A surface that mixes greasy side chains with charged ones sets a binder a double problem: it has to cover the nonpolar groups without leaving nearby charges cut off from both water and partners. This site on a phage tail assembly chaperone from Veillonella magna is such a surface, and the binder is a nanobody of 123 residues.

Target sequence: MAVNVQDLISKKESIEAKKKQTYDFDTSIGTVTATMPSLSFMAEMSTMDDTSEAEQFLVLSMITEPNLKDKELQQAYECVEPIDIVRKLFLPGEIGELTKAILRTAGFGKGIEAKLHDELKN

Starting nanobody: QVKLEESGGGSVQAGGSLRLSCAASGHTFRRAVMGWFRQVPGKEREGVARIIGFADYEWYADSVRDRFTISQDNAKNTVYLQMNSLKLEDTAIYYCTLGDLRTFSLREEKLVWGQGTQVTVSS

Predicted structure:
């Protein structure tokens, strides 16, 4: 039976809160905390020509702890651009895996099966 | 066609302040990577600052960090460079630049450049 409109109205606050949740990820440098990308963020990123740069930009933008844009950290790793820190901290293959993990928090990679609607059993 | 118009340059004493403005026309602000470069005659251009507003991404050259602030006004399609505590070595031609997120690595050959505005700092 499909969800009904009144249930969705009553769940508004919990549905909205789920989109703001943060997640912990165990990486080679320790645990990092990230938030899920919004649809608008993903739309902007999808225009990037270089997949590797897009993944690094997503990782930089979504991680909230530690602060990867911290001035002292950036200087210690001799970053020219803020995004450089991503390549300097994480293993090369790890950047892609972390991207996938972050995207999974937004529902990417989760299968949704289609089933024929049975009007007789409605 | 994107066009950039810089303003706000001029002469100022060391320790003073100037605010540069750059109005962009003919671009979509959603993808804008706005920035400033400068060039001392006889030397190569160097990046000064850039901003990607939707991502809270700001970058500053070490030589201007904590003295210069880049900002943008989406309603006016304008980027600003507030230059405080100016030094003699800040004397240069300042160029506004516009890039697109598609070319995030900011390869200089893909940037749109303004005609430049002179900033002169005297003692």
């Amino acid at each position: 039976m499909a969800v009904n409109v009144q249930d969705l109205i009553s769940k508004k606050e919990s549905i909205e809160a789920k989109k703001k949740q943060t997640y912990d990820f165990d990486t080679s440098i320790g645990t990092v905390t990230a938030t899920m990308p919004s649809l608008s963020f993903m739309a902007e990123m999808s225009t990037m020509d270089d997949t590797s740069e897009a993944e690094q930009f997503l990782v930089l933008s979504m991680i909230t702890e530690p602060n990867l844009k911290d001035k002292e950290l950036q200087q210690a790793y001799e970053c020219v651009e803020p995004i450089d820190i991503v390549r300097k901290l994480f293993l090369p293959g790890e950047i892609g895996e972390l991207t996938k993990a972050i995207l999974r928090t937004a529902g990417f990679g989760k299968g949704i099966e289609a089933k024929l609607h049975d009007e007789l059993k409605n | 066609q994107v066009k950039l118009e810089e303003s706000g340059g001029g002469s100022v004493q060391a320790g003073g302040s100037l605010r540069l403005s750059c109005a962009a026309s003919g671009h979509t602000f959603r993808r804008a990577v706005m920035g400033w470069f400068r060039q001392v005659p006889g030397k190569e251009r160097e990046g000064v600052a850039r901003i990607i507003g939707f991502a809270d991404y700001e970058w500053y050259a070490d030589s201007v960090r904590d003295r210069f602030t880049i900002s943008q006004d989406n309603a006016k399609n304008t980027v600003y460079l507030q230059m405080n505590s100016l030094k003699l070595e800040d004397t240069a031609i300042y160029y506004c630049t516009l890039g697109d997120l598609r070319t995030f690595s900011l390869r200089e050959e893909k940037l749109v450049w303004g005609q430049g505005t002179q900033v002169t700092v005297s003692s």

Numbering runs sequentially along each chain and follows no antibody scheme. The target offers hydrophobic Phe41, Met48, Phe57, Leu60, Pro82 and Ile83, alongside acidic Glu44, Asp49, Glu53 and Glu81 and basic Lys69 and Lys71. All structures and binding outcomes here are computer predictions, not measurements. Each step makes one mutation in the current lead, initially the starting nanobody.

## Step 1: A55N

The binder's Ala55, in CDR2, rests against target Phe57. How would you characterise the predicted outcome of A55N?

Predicted binding is impaired, and the variant has no reliable pose. Asparagine is larger and more polar than alanine, which probably suits it poorly to a spot against an aromatic ring. Ala55 stays.

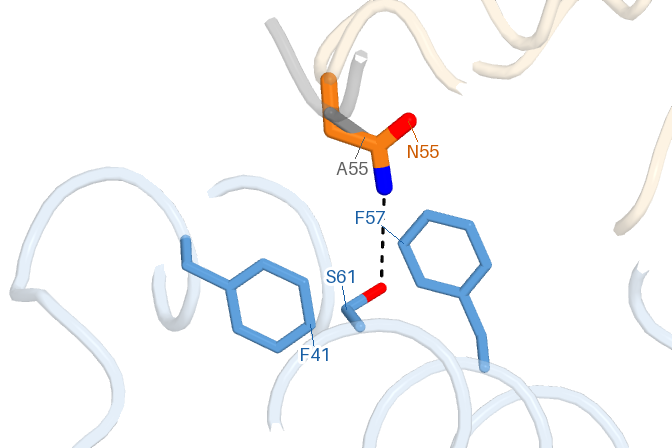
A55N, with the old side chain in gray, the new one in orange, and target Phe41, Phe57 and Ser61 in blue. Throughout, dashed lines are the polar contacts of just the one model drawn; a bond that most other predictions lack is treated as absent in the text.

## Step 2: R31T

Arg31 in CDR1 leans on target Thr47. If R31T were the only difference from the current lead, would predicted binding remain the same?

No, it is expected to decrease. The complex cannot be modelled with confidence, but threonine may be too short to reach Thr47. Arg31 is kept.

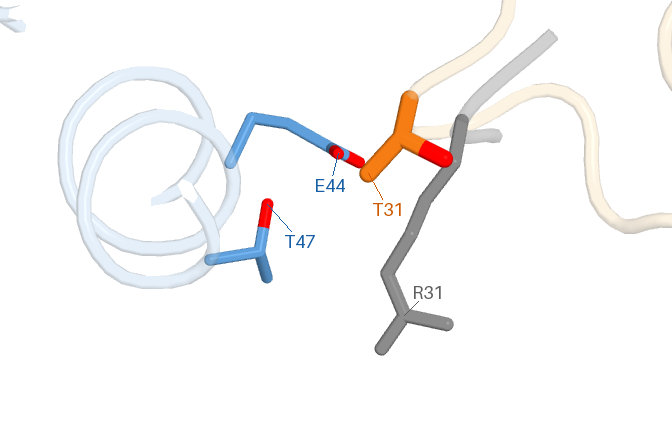
R31T beside target Glu44 and Thr47.

## Step 3: R50T

Arg50 in CDR2 forms a salt bridge with target Glu81. Does the R50T variant retain less predicted affinity than the current lead?

Yes, it is predicted to retain less, and its placement becomes uncertain. Threonine has neither the charge nor the reach of arginine, so loss of the salt bridge is the likely cause. Arg50 remains.

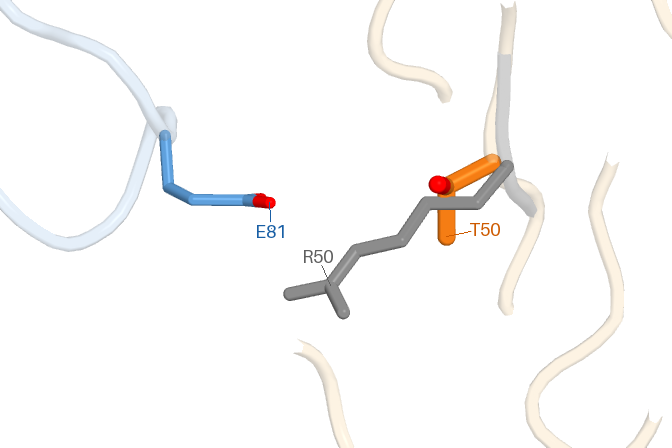
R50T overlaid on the current lead's pose, with target Glu81.

## Step 4: Y57R

The binder's Tyr57, in CDR2, lies against target Leu60 and Pro82 and hydrogen-bonds to Glu81. Is Y57R a predicted improvement over the current lead?

No, computed binding falls, and no convincing pose emerges. Arginine could in principle pair with Glu81, but it probably cannot replace a ring lying on nonpolar residues. The mutation is dropped.

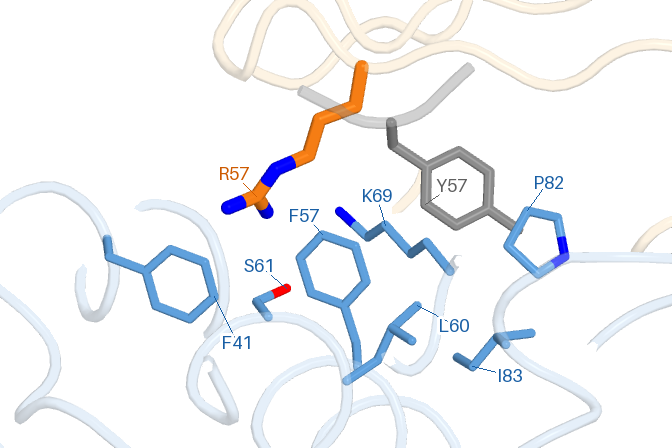
Y57R overlaid on the current lead's pose, with target Phe41, Phe57, Leu60, Ser61, Lys69, Pro82 and Ile83.

## Step 5: D56L

Asp56 in CDR2 hydrogen-bonds through its backbone to target Lys69. True or false: D56L would cost the binder some of its predicted binding.

True, modelled binding weakens and the pose is unreliable. Leucine has the same backbone groups, so that contact does not explain the result. Aspartate may help shape the loop, and it stays.

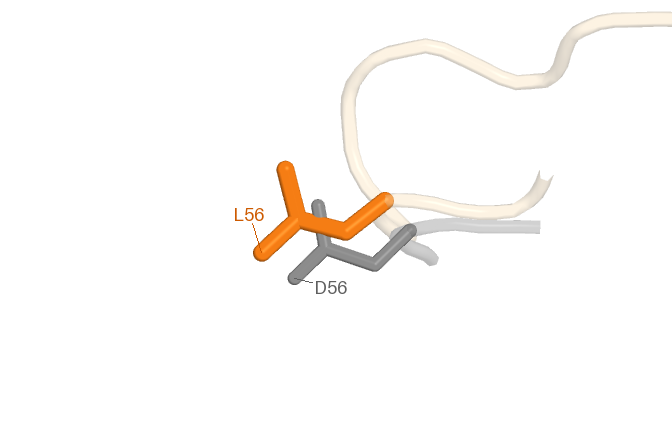
D56L overlaid on the current lead's pose, with no target residue near enough to draw.

## Step 6: E58Y

Glu58 in CDR2 only grazes target Pro82. How would you characterise the predicted outcome of E58Y?

Predicted binding improves, and this variant becomes the current lead. Tyr58 also just brushes Pro82, so direct contacts do not account for the gain. Removing a negative charge near an acidic surface may help, as might better support for the loop.

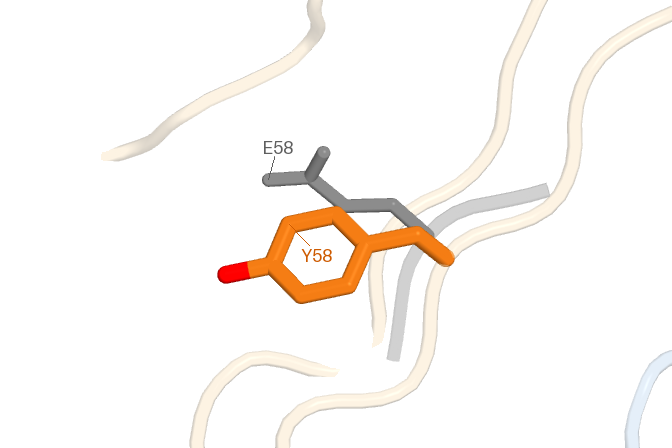
E58Y, with no target residue close enough to be shown.

## Step 7: L101M

Leu101 in CDR3 sits against target Glu44 and Met48. If L101M were the only difference from the current lead, would predicted binding remain the same?

No, it is expected to increase. Met101 keeps those contacts and also reaches target Phe57, probably because its unbranched, flexible chain extends farther into the hydrophobic patch. Elsewhere, binder Lys110 gains a salt bridge with target Asp49, and binder Ser105 regains the hydrogen bond to target Glu53 seen in the starting design. L101M is carried forward with E58Y.

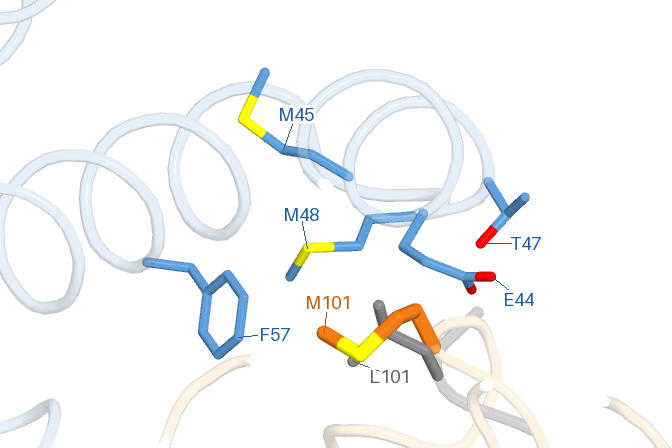
L101M among target Glu44, Met45, Thr47, Met48 and Phe57.

## Step 8: R107P

In the current lead, Arg107 of CDR3 makes a salt bridge with target Asp49. Does the R107P variant retain less predicted affinity?

Yes, far less is predicted, and the binder finds no dependable position. Proline removes the positive charge and constrains the backbone, and either effect could be responsible. Arg107 is kept.

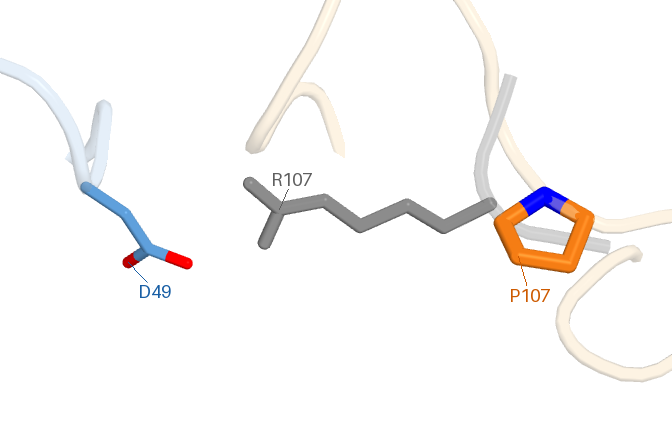
R107P with target Asp49.

## Step 9: R102S

Arg102 in CDR3 rests on target Thr47. Is R102S a predicted improvement over the current lead?

Yes, computed binding improves. Ser102 hydrogen-bonds to Thr47 through its backbone, and binder Asp100 now settles against the same threonine. Since the new bond does not use serine's hydroxyl, the benefit may come from a smaller side chain letting the loop sit more snugly. R102S joins E58Y and L101M in the current lead.

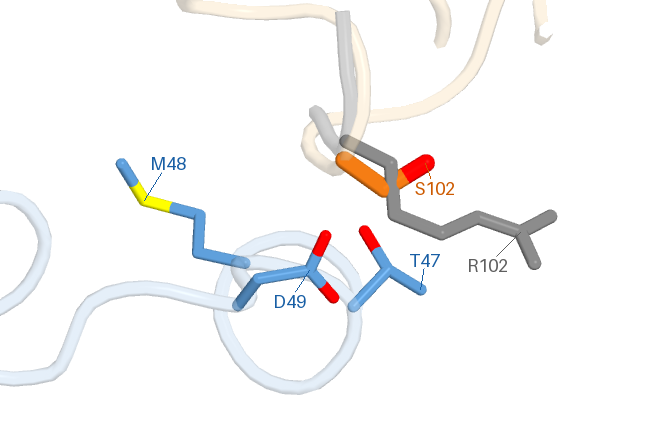
R102S beside target Thr47, Met48 and Asp49.

## Step 10: F54M

Phe54 in CDR2 nestles against target Phe41, Glu44 and Phe57. True or false: F54M would cost the binder some of its predicted binding.

True, and the predicted loss is large, leaving no trustworthy pose. Methionine is hydrophobic too, which suggests that the target's phenylalanines need the flat, rigid shape of a ring here. Phe54 stays.

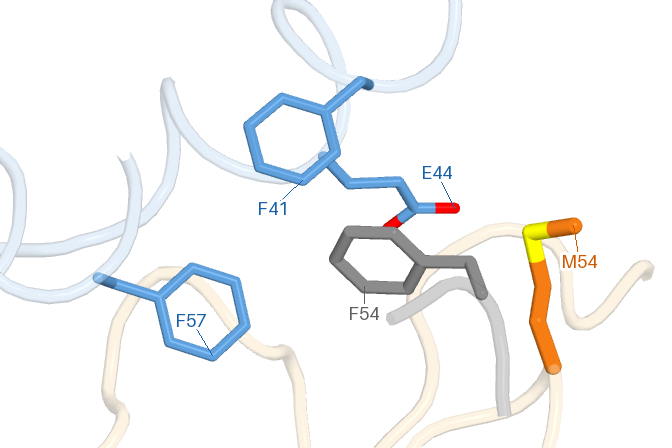
F54M overlaid on the current lead's pose, with target Phe41, Glu44 and Phe57.

## Step 11: M101Y

Met101 in CDR3 touches target Glu44, Met48 and Phe57, and its backbone now hydrogen-bonds to Thr47. How would you characterise the predicted outcome of M101Y?

Predicted binding is severely impaired, and the arrangement of the complex is uncertain. A space that accepts leucine and prefers methionine is probably too tight for a rigid ring with a polar tip. Met101 remains.

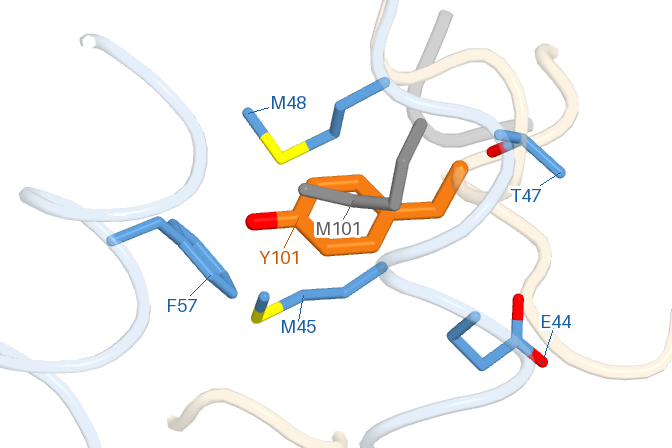
M101Y overlaid on the current lead's pose, with target Glu44, Met45, Thr47, Met48 and Phe57.

## Step 12: R31Y

By now, Arg31 in CDR1 has no consistent contact with the target. If R31Y were the only difference from the current lead, would predicted binding remain the same?

No, it is expected to decrease sharply. Tyr31 hydrogen-bonds to target Ser40 and lies against Ser40 and Glu44, but target Thr47 loses both its contact with binder Asp100 and its bond to the Met101 backbone. The new contacts seem to come at the expense of CDR3's fit. Arg31 is kept.

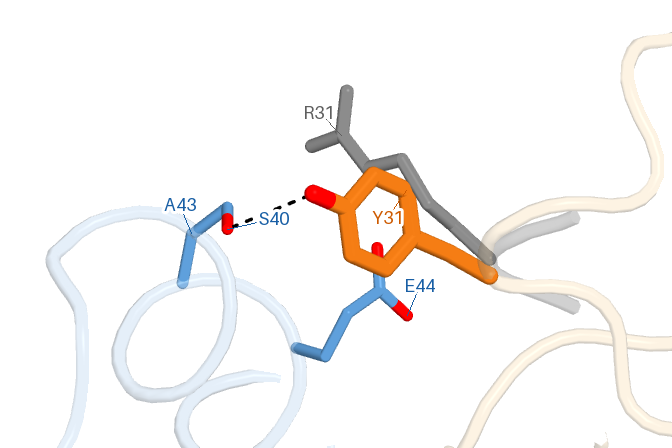
R31Y near target Ser40, Ala43 and Glu44.

## Step 13: Y57K

The binder's Tyr57 in CDR2 now covers target Phe57, Leu60, Pro82 and Ile83 while hydrogen-bonding to Glu81. Does the Y57K variant retain less predicted affinity than the current lead?

Yes, it is predicted to retain much less, with no credible pose. As with arginine, a possible charge pair with Glu81 appears to be a poor trade for the ring's broad nonpolar contact. Tyr57 stays.

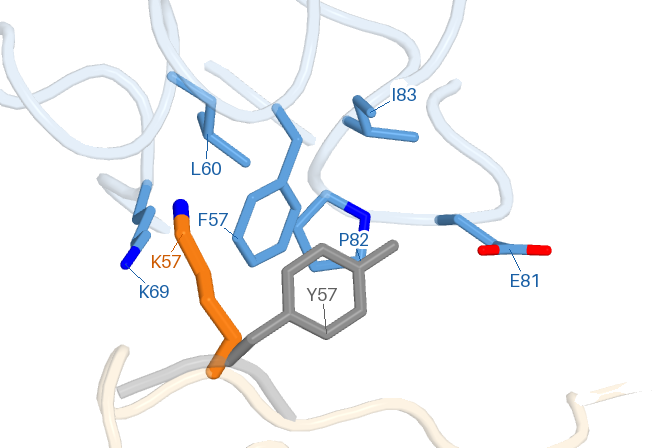
Y57K overlaid on the current lead's pose, with target Phe57, Leu60, Lys69, Glu81, Pro82 and Ile83.

## Step 14: S105H

Ser105 in CDR3 hydrogen-bonds to target Glu53. Is S105H a predicted improvement over the current lead?

No, computed binding is about on par. His105 keeps the hydrogen bond and also presses against Glu53, but the extra contact appears to add little. The current lead keeps Ser105.

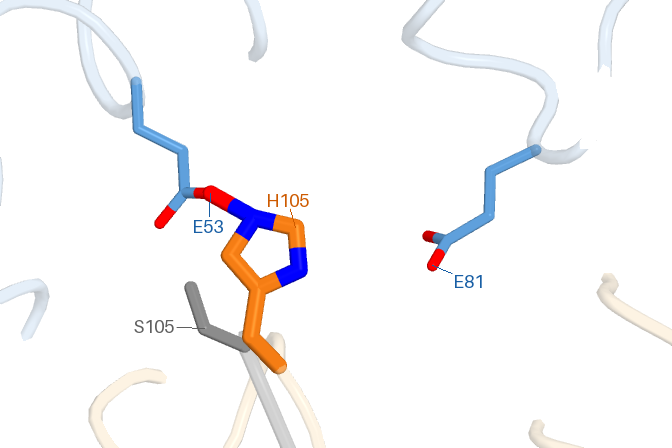
S105H with target Glu53 and Glu81.

## Step 15: F54Y

The ring of Phe54 in CDR2 still meets target Phe41, Glu44 and Phe57. True or false: F54Y would cost the binder some of its predicted binding.

True, modelled binding drops steeply and the binder cannot be placed reliably. Tyrosine adds only a hydroxyl, which may crowd the site or be buried without a suitable partner. The mutation is dropped.

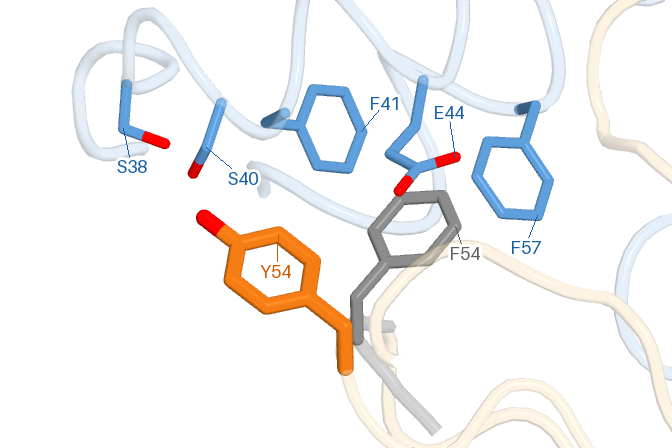
F54Y overlaid on the current lead's pose, with target Ser38, Ser40, Phe41, Glu44 and Phe57.

## What the predictions favor

The best design is E58Y+L101M+R102S, which has a confidently modelled interface and far better predicted binding than the starting nanobody.

Final sequence: QVKLEESGGGSVQAGGSLRLSCAASGHTFRRAVMGWFRQVPGKEREGVARIIGFADYYWYADSVRDRFTISQDNAKNTVYLQMNSLKLEDTAIYYCTLGDMSTFSLREEKLVWGQGTQVTVSS

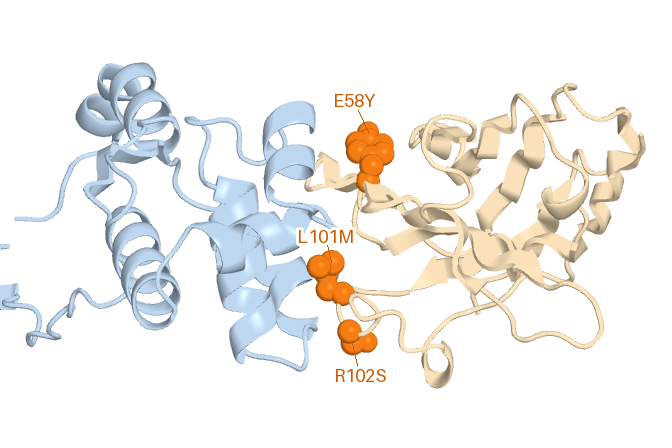
The final complex, with the target in pale blue, the binder in pale orange and the side chains of E58Y+L101M+R102S as orange spheres.

The predictions favor a closely fitted hydrophobic center around target Phe57, built from binder Ile52, Phe54, Ala55, Tyr57, Met101 and Phe104, though Ile52 and Phe104 are untested. They prefer a plain aromatic ring at 54, a small nonpolar residue at 55, tyrosine at 57 and flexible methionine at 101.

Around that center, they favor complementary charges, with binder Arg50 facing target Glu81 and binder Arg107 and Lys110 facing target Asp49. Binder position 102 does better with serine than arginine, and 105 accepts serine or histidine as a hydrogen-bond partner. Arg31, Asp56 and Tyr58 are also preferred in the binder, for reasons their contacts leave unclear.

The predictions argue against swapping the central rings for flexible or charged chains, adding polar bulk at 54, 55 or 101, removing the salt-bridging arginines, or gaining CDR1 contacts at the cost of CDR3's hold on target Thr47.